Nanobody design against a HIT domain-containing protein from Eutetramitia

Target sequence: MSEHHQHGNKPGVSADHLAVNPSDTLFAKFARGELACAKVYEDDDVLCFKDINPQAPVHFLIIPKQVQLGNVHSATENDIQALGKLLYVAGLVAKQENLLDGYRLVINSGIHGQQSINYLHIHMIAGRHMKWPPG

Starting nanobody, numbered sequentially rather than by an antibody scheme: QVQLQESGGGLVQAGGSLRLSCAGSGRTSGIAIMAWFRQAPGKEREFVSSILLEDGKTVYRDSVKGRFTIARDNAANAVYLQMNSLKPEDTAVYYCAAVDAALLKLYWGQGTQVTVSS

Predicted structure:
């Protein structure tokens, strides 16, 4: 376990998680259908599932299935449509789940963003008032 | 942390059945997903089946759907893999795996041999 990188009392997060190849992560296994998860939405390009440690009454994770990116800054121009589909599906899920009172989308990147797994994922958090400022 | 022990492997004729068990010990309260993988000689370890412990939702590799069933035993902190209509190509070492929800980490058992003779 690396030195204390996280804000807010979550023990055990280390930079070692960020060195794992994205294709070898737990989320890659979900994307390939190699582990069960609580699916909310799925198509050929995107998987949305419930976070197993929810931080709000609604807490979903949205991940790409066709590209294996660790983070947003690893993307190239060839990944623009995959990134756009993540946001598009977030909108579809918000309608499907009746989240029209509001939600927050979060991408945690790197140690300061408290990224816990090296596979690009968007948190969708809803069902309560979100705090301001973020973080 | 979590330790997993498989049992129930053995030699069986094609068309037969086996039931594998996986018992967890140590800190099992954080386990969210249990799964079975297998590895045949000279091949990579491959997914067989998984179960989400919260709601019992299951996933299967296509080649085993309809023949294998994963199920849980809450009282024993265990999962089972019922394998019916076994074929020689099901011959492999079968590994139990578990996902710890807090650590987002996959733990492995030591494996149990299944051999299906034609």
């Amino acid at each position: 376990m690396s030195e204390h990188h996280q804000h807010g009392n979550k023990p055990g997060v280390s930079a070692d998680h960020l060195a794992v190849n994205p294709s070898d992560t737990l989320f890659a296994k979900f994307a390939r259908g190699e582990l069960a998860c609580a699916k909310v939405y799925e198509d050929d390009d995107v998987l949305c599932f419930k976070d197993i440690n929810p931080q709000a009454p609604v807490h979903f994770l949205i991940i790409p299935k066709q590209v294996q990116l660790g983070n947003v800054h690893s993307a190239t121009e060839n990944d623009i449509q995959a990134l756009g589909k993540l946001l598009y599906v977030a909108g579809l899920v918000a309608k499907q789940e009746n989240l029209l009172d509001g939600y927050r989308l979060v991408i945690n990147s790197g140690i300061h963003g408290q990224q816990s797994i090296n596979y690009l994922h968007i948190h969708m958090i809803a069902g309560r008032h979100m705090k301001w400022p973020p973080g | 942390q979590v330790q997993l022990q498989e049992s129930g492997g053995g030699l069986v004729q094609a068309g037969g059945s086996l039931r594998l068990s996986c018992a967890g010990s140590g800190r099992t309260s954080g386990i969210a997903i249990m799964a079975w993988f297998r590895q045949a000689p000279g091949k990579e370890r491959e997914f067989v089946s998984s179960i989400l412990l919260e709601d019992g939702k299951t996933v299967y590799r296509d080649s085993v759907k309809g023949r294998f069933t994963i199920a849980r035993d809450n009282a024993a902190n265990a999962v089972y893999l019922q394998m019916n209509s076994l074929k020689p190509e099901d011959t492999a070492v079968y590994y139990c795996a578990a996902v710890d929800a807090a650590l987002l980490k996959l733990y492995w058992g030591q494996g149990t041999q299944v051999t299906v003779s034609s």

All structures and binding effects described here were predicted by a model, and none was measured at the bench.

Variant 1. A32I/V59G changed the nanobody's Ala32 in CDR1, which grazed target Ile52, and Val59 in CDR2, which rested against target Ala36. The modelled interaction got much weaker, and the starting design remained the running best. No reliable pose emerged. Glycine may have removed useful packing at Ala36, or isoleucine may have crowded Ile52, but the two effects could not be separated.

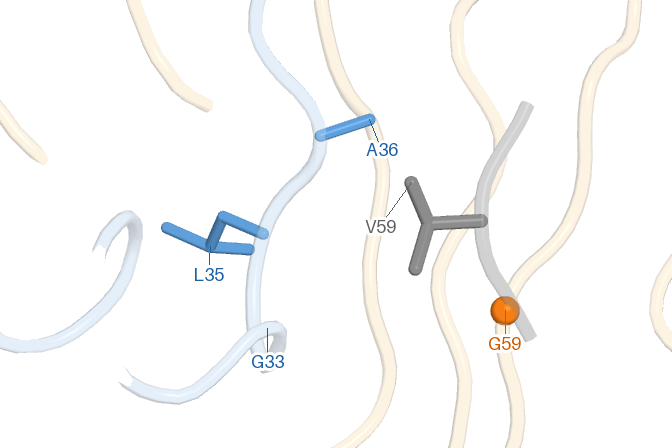
V59G beside target Gly33, Leu35 and Ala36, with the old residue in gray, the new one in orange and target residues in blue. Only one of the repeated predictions is pictured each time, with dashes for its possible hydrogen bonds; a bond that most other predictions lack is treated as absent in the text.

Variant 2. I51R/A101S replaced Ile51 in CDR2, marginally in contact with target Ala36, and Ala101 in CDR3, which lay against target Ile52 and hydrogen-bonded through its backbone to target Asn53. The pair was expected to help and became the running best. Arg51 and Ser101 kept their predecessors' contacts, while binder Leu106 gained packing against target Leu26. Contacts at the substituted positions did not explain the improvement.

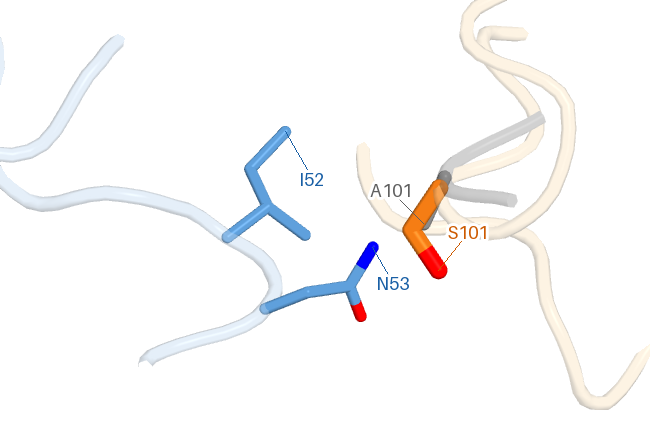
A101S with target Ile52 and Asn53.

Variant 3. L104M/K105Y altered two CDR3 neighbors: Leu104, which leaned on target Ile117, and Lys105, which brushed target Leu26. The modelled interaction got stronger, and both substitutions were carried forward. In a shifted pose, Met104 met target Gly8, Lys10 and Ser116, while Tyr105 touched Gly8 and hydrogen-bonded to the Lys10 backbone. Binder Ser50 and Ser101 added hydrogen bonds to the target's Glu34 backbone and Asn53, respectively, and binder Leu103 reached target Phe27. Binder Leu52 left target Ala38, and Ser101 left target Ile52. The gain may have come from this overall repositioning as much as from either new side chain.

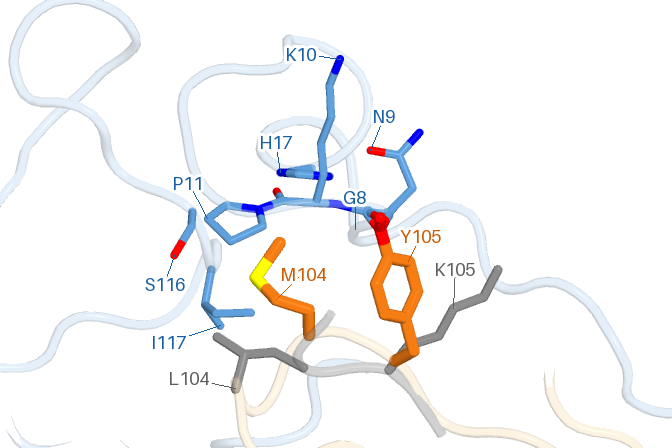
L104M/K105Y among target residues including Gly8, Lys10, Ser116 and Ile117.

Variant 4. L52I/L106I exchanged two binder leucines for their isomer. Leu52 in CDR2 had covered target Ala36 and Cys37, and Leu106 in CDR3 had sat against Leu26 and Lys29 on a target helix. The change was expected to hurt badly and was dropped. The model could not place this nanobody with confidence. Since hydrophobicity hardly changed, shape was the likelier cause: isoleucine branches closer to the backbone and may have fitted poorly at one or both sites.

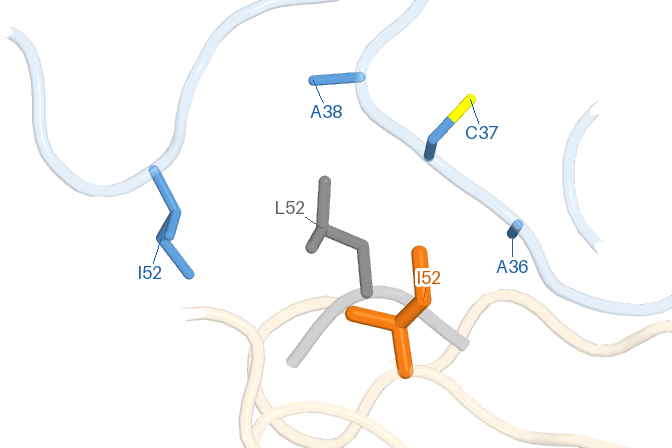
L52I near target Ala36, Cys37, Ala38 and Ile52.

Variant 5. L52Y/S101N changed binder Leu52, still against target Ala36 and Cys37, and binder Ser101, which hydrogen-bonded to target Asn53. A far weaker modelled interaction left the running best unchanged. There was no trustworthy pose from which to read contacts. Tyrosine may have been too bulky beside the target loop, though asparagine could also have disturbed the bonding to Asn53.

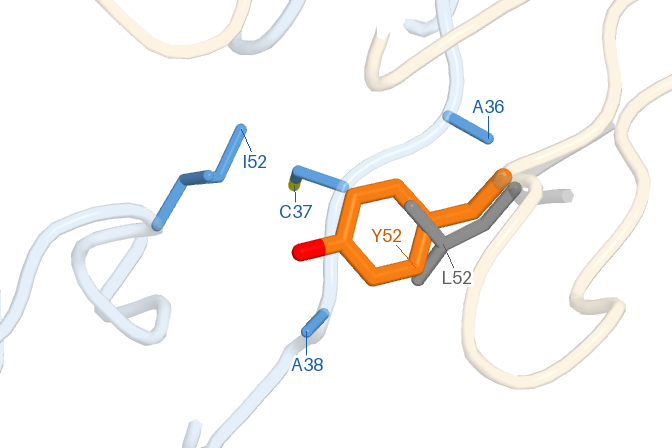
L52Y near target Ala36, Cys37, Ala38 and Ile52.

Variant 6. A32L/A102E enlarged binder Ala32, by now nestled against target Ile52, and Ala102 in CDR3, which only skimmed target Asn53. These substitutions were expected to hurt severely and were not kept. The binding geometry was uncertain. Together with variant 1, this suggested limited room at position 32, although placing a charged glutamate near the interface might also have been costly.

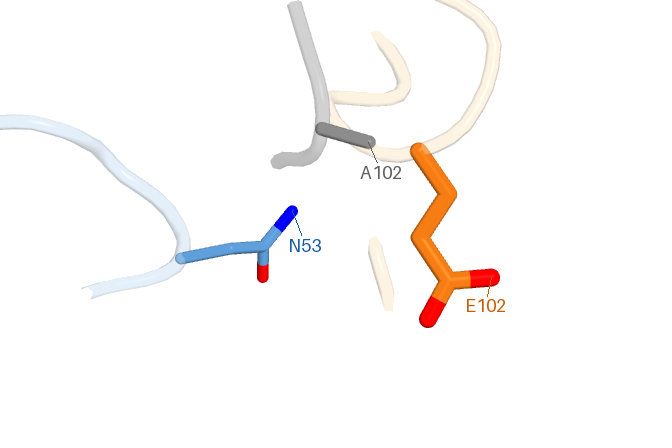
A102E next to target Asn53.

Variant 7. K57I/Y105K replaced Lys57 in CDR2, which lay against target Ala38, and reverted binder Tyr105, which touched target Gly8 and bonded to the target's Lys10 backbone. The modelled interaction strengthened, giving a new running best. The pose moved again, with Ile57 on Ala38 and Lys105 just reaching target Leu26. Binder Met104 now packed against target Leu26 and Phe27, and binder Ser101 regained target Ile52, while binder Leu103 lost target Phe27 and Phe30. Isoleucine plausibly suited the alanine methyl group better than a charged lysine did, but the rearranged CDR3 contacts could equally have been responsible.

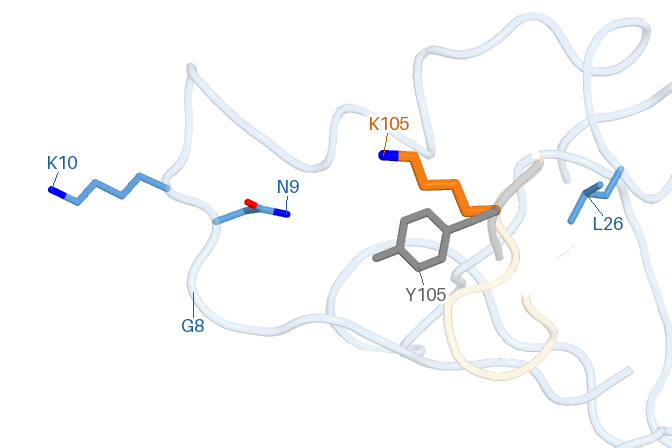
Y105K with target Gly8, Asn9, Lys10 and Leu26.

Variant 8. V59Y/V99I enlarged binder Val59, on target Ala36, and Val99 in CDR3, which contacted target Leu26 and Leu35. The variant was set aside because its modelled interaction got far weaker. It yielded no dependable pose. Both valines had occupied nonpolar spots, where an aromatic ring at 59 or even an extra carbon at 99 may have been too much.

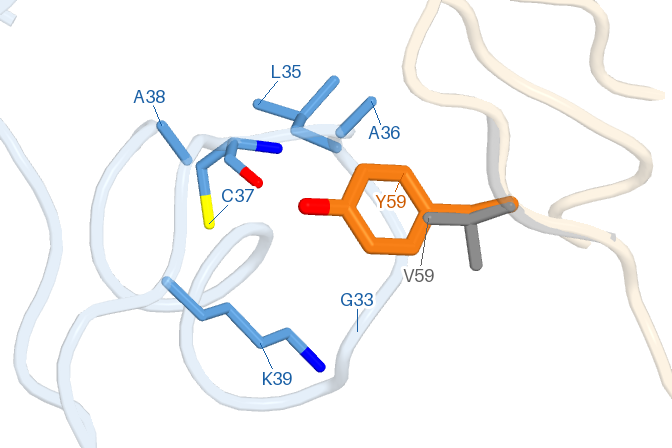
V59Y overlaid on the earlier design's pose, with target residues including Leu35, Ala36, Cys37 and Ala38.

Variant 9. I57N/S101Q put amide side chains in place of binder Ile57, on target Ala38, and binder Ser101, which touched target Ile52 and hydrogen-bonded to target Asn53. This was expected to hurt greatly, so the running best stood. Asn57 bonded to the backbone of target Cys37, and Gln101 packed against Ile52 and Asn53 while keeping a hydrogen bond to the latter. However, binder Ile33 lost target Leu35, binder Leu52 lost target Ala36, and binder Ser50 lost its bond to the target's Glu34 backbone. The new polar contacts probably did not repay the lost packing and the cost of stripping water from the amides.

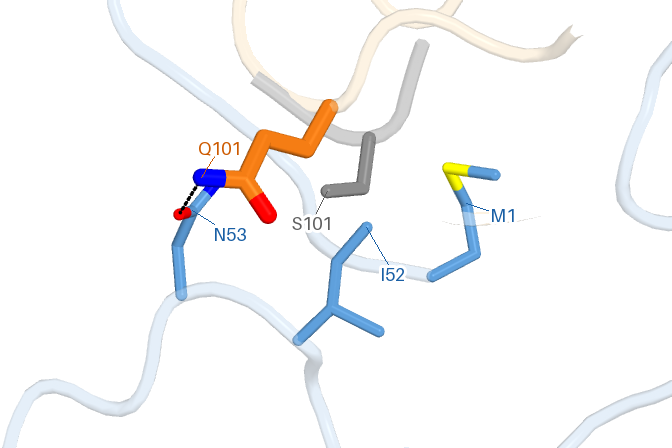
S101Q with target Met1, Ile52 and Asn53.

Variant 10. S50H/R51K changed adjacent CDR2 residues. Ser50 had hydrogen-bonded to the backbone of target Glu34 and Ala36 and touched target Leu35, whereas Arg51 scarcely reached Ala36. The modelled interaction weakened sharply, and neither substitution was retained. Although no pose was convincing, histidine seemed the likelier cause, since its ring would struggle to fit where a small hydroxyl had approached the target backbone.

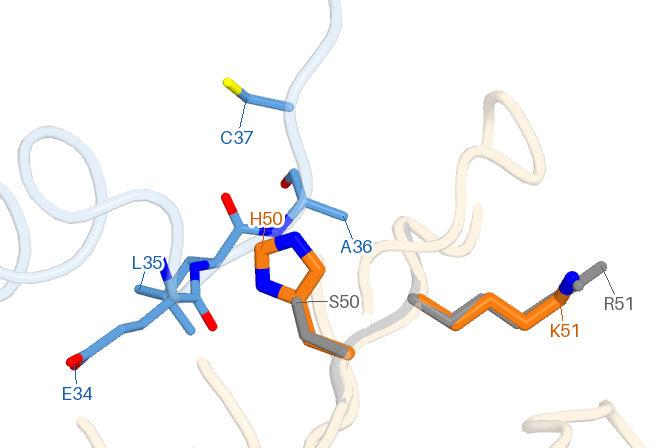
S50H/R51K overlaid on the earlier design's pose, with target Glu34, Leu35, Ala36 and Cys37.

Variant 11. S50G/K105F removed the side chain of binder Ser50, which engaged target Glu34 through Ala36, and put a ring in place of binder Lys105, at the fringe of target Leu26. Expected to hurt considerably, the pair was discarded. The nanobody's placement was unresolved. Because position 105 had earlier accepted tyrosine, albeit in another pose, suspicion fell mainly on the loss of the serine hydroxyl.

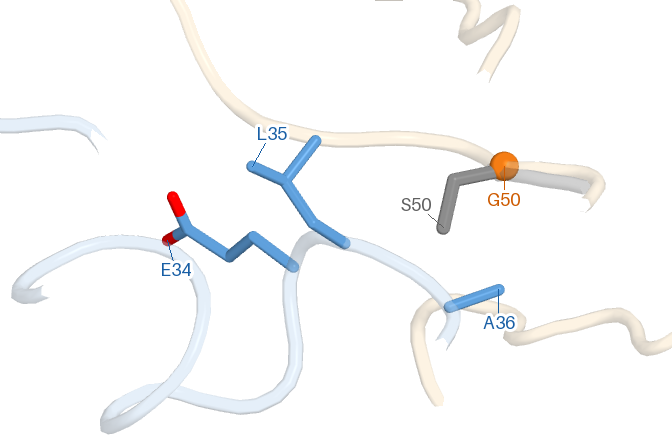
S50G overlaid on the earlier design's pose, with target Glu34, Leu35 and Ala36.

Variant 12. I33S/L52Y/V99I touched all three binder CDRs. Ile33 had packed against target Phe30, Leu35 and Ile52, Leu52 against target Ala36 and Cys37, and Val99 against target Leu26 and Leu35. The modelled interaction became much weaker, and the running best was retained. No reliable complex was predicted. Serine would probably cover the hydrophobic patch poorly, but L52Y and V99I had each appeared in an earlier setback, so the blame could not be assigned.

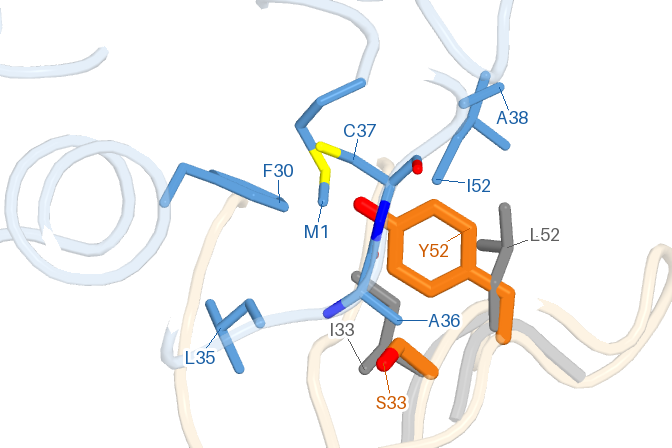
I33S/L52Y overlaid on the earlier design's pose, with target residues including Phe30, Leu35, Ala36, Cys37 and Ile52.

Variant 13. R51F/S101M placed hydrophobic residues at binder Arg51, in glancing contact with target Ala36, and binder Ser101, which engaged target Ile52 and Asn53. The modelled interaction was essentially unchanged, and the variant was not adopted. Phe51 remained peripheral. Met101 packed against target Phe30 and Ile52 and bonded to Asn53 through its backbone. Unless opposing effects cancelled, both positions were fairly tolerant and the hydroxyl at 101 was dispensable.

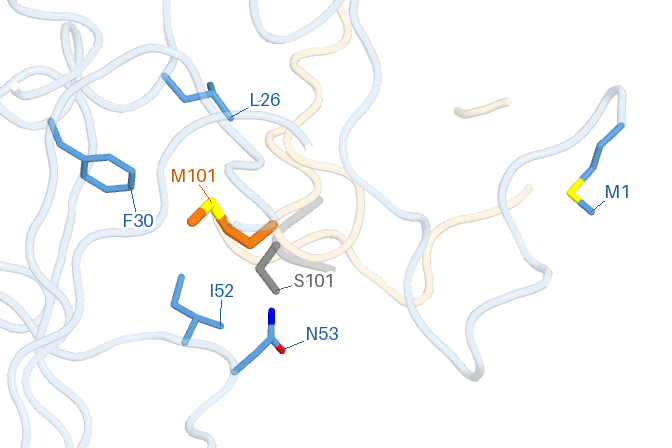
S101M with target Met1, Leu26, Phe30, Ile52 and Asn53.

Variant 14. I33A/S50N shortened binder Ile33, which spanned target Phe30, Leu35 and Ile52, and enlarged binder Ser50, the hydrogen-bond partner of the target's Glu34 and Ala36 backbone. The combination was expected to hurt heavily and went no further. Its pose was too uncertain to interpret. Alanine likely gave up hydrophobic packing, and asparagine may have had the wrong reach to reproduce serine's bonds.

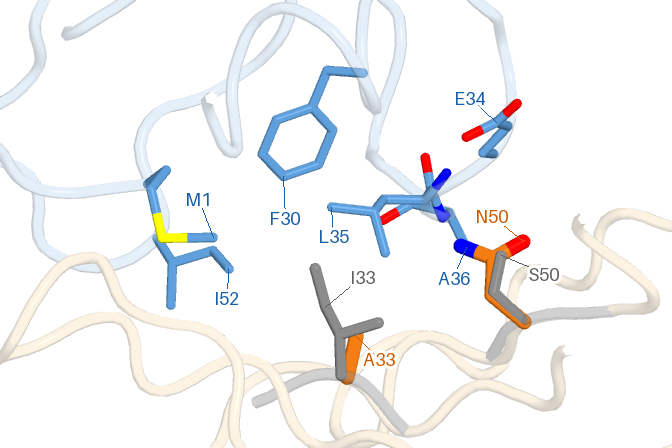
I33A/S50N overlaid on the earlier design's pose, with target residues including Phe30, Glu34, Leu35, Ala36 and Ile52.

Variant 15. V59I/S101A/A102P changed binder Val59, on target Ala36, along with Ser101, on target Ile52 and Asn53, and Ala102, which grazed Asn53. The modelled interaction got stronger, making this the running best. Ile59 reached target Leu35 as well as Ala36, Ala101 kept Ile52 and bonded to Asn53 through its backbone, and Pro102 stayed marginal. Binder Phe37, Ser50 and Leu52 gained packing against target Glu34, Ala36 and Ala38, respectively. Ser50 lost its bond to the Glu34 backbone, binder Ala32 left target Ile52, and binder Met104 left target Ile117. Fuller coverage of the target loop and a CDR3 stiffened by proline were both plausible reasons, though neither was isolated.

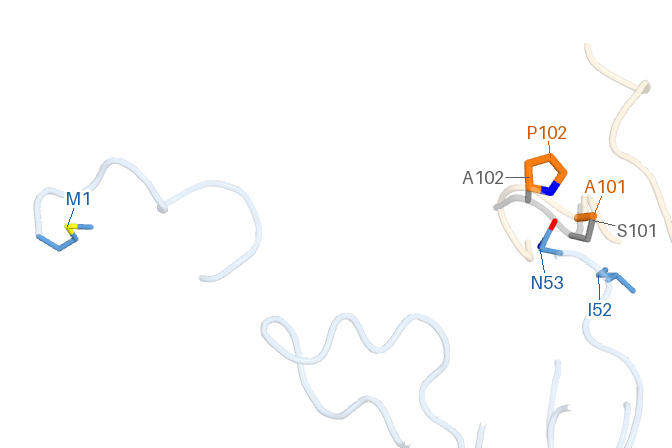
S101A/A102P with target Met1, Ile52 and Asn53.

Variant 15 was the best design overall, differing from the start by I51R/K57I/V59I/A102P/L104M. Its interface was predicted with confidence, and its modelled interaction was far stronger than that of the starting nanobody.

Final sequence: QVQLQESGGGLVQAGGSLRLSCAGSGRTSGIAIMAWFRQAPGKEREFVSSRLLEDGITIYRDSVKGRFTIARDNAANAVYLQMNSLKPEDTAVYYCAAVDAPLMKLYWGQGTQVTVSS

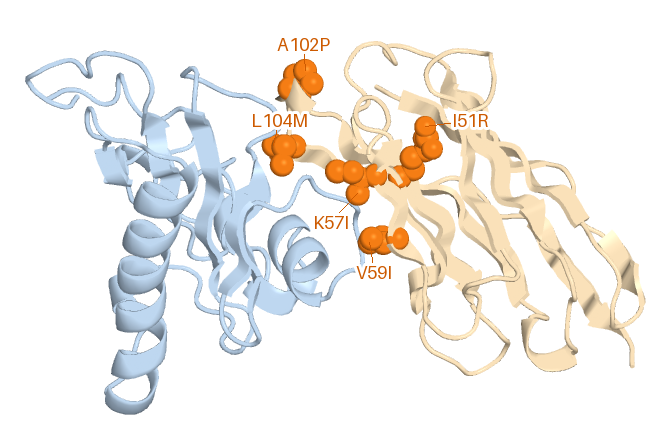
The final complex, with the target in pale blue, the binder in pale orange and side chains that differ from the start as orange spheres.

Overall, the predictions favored closely fitted, mostly nonpolar side chains on this target. Along the target loop from Glu34 to Ala38, they favored aliphatic binder residues Leu52, Ile57 and Ile59, with a small Ser50 bonding to the Ala36 backbone and framework Phe37 and Phe47 resting against Glu34. Binder Ile33, Val99, Met104 and Leu106 supplied hydrophobic cover for the helix bearing target Leu26, Lys29 and Phe30. Beside target Ile52 and Asn53, binder position 101 accepted alanine, serine or methionine, while positions 51 and 105 ended up peripheral.

The disfavored variants replaced binder Ser50 or Leu52, shrank Ile33, enlarged Ala32, or put glycine or tyrosine at 59, isoleucine at 99 or 106, amides at 57 or 101, or glutamate at 102. Because substitutions always came in combination, each warning was an inference. Taken together, the predictions favored preserving Ser50 and the snug packing around it over adding bulk there or trading that packing for new polar contacts.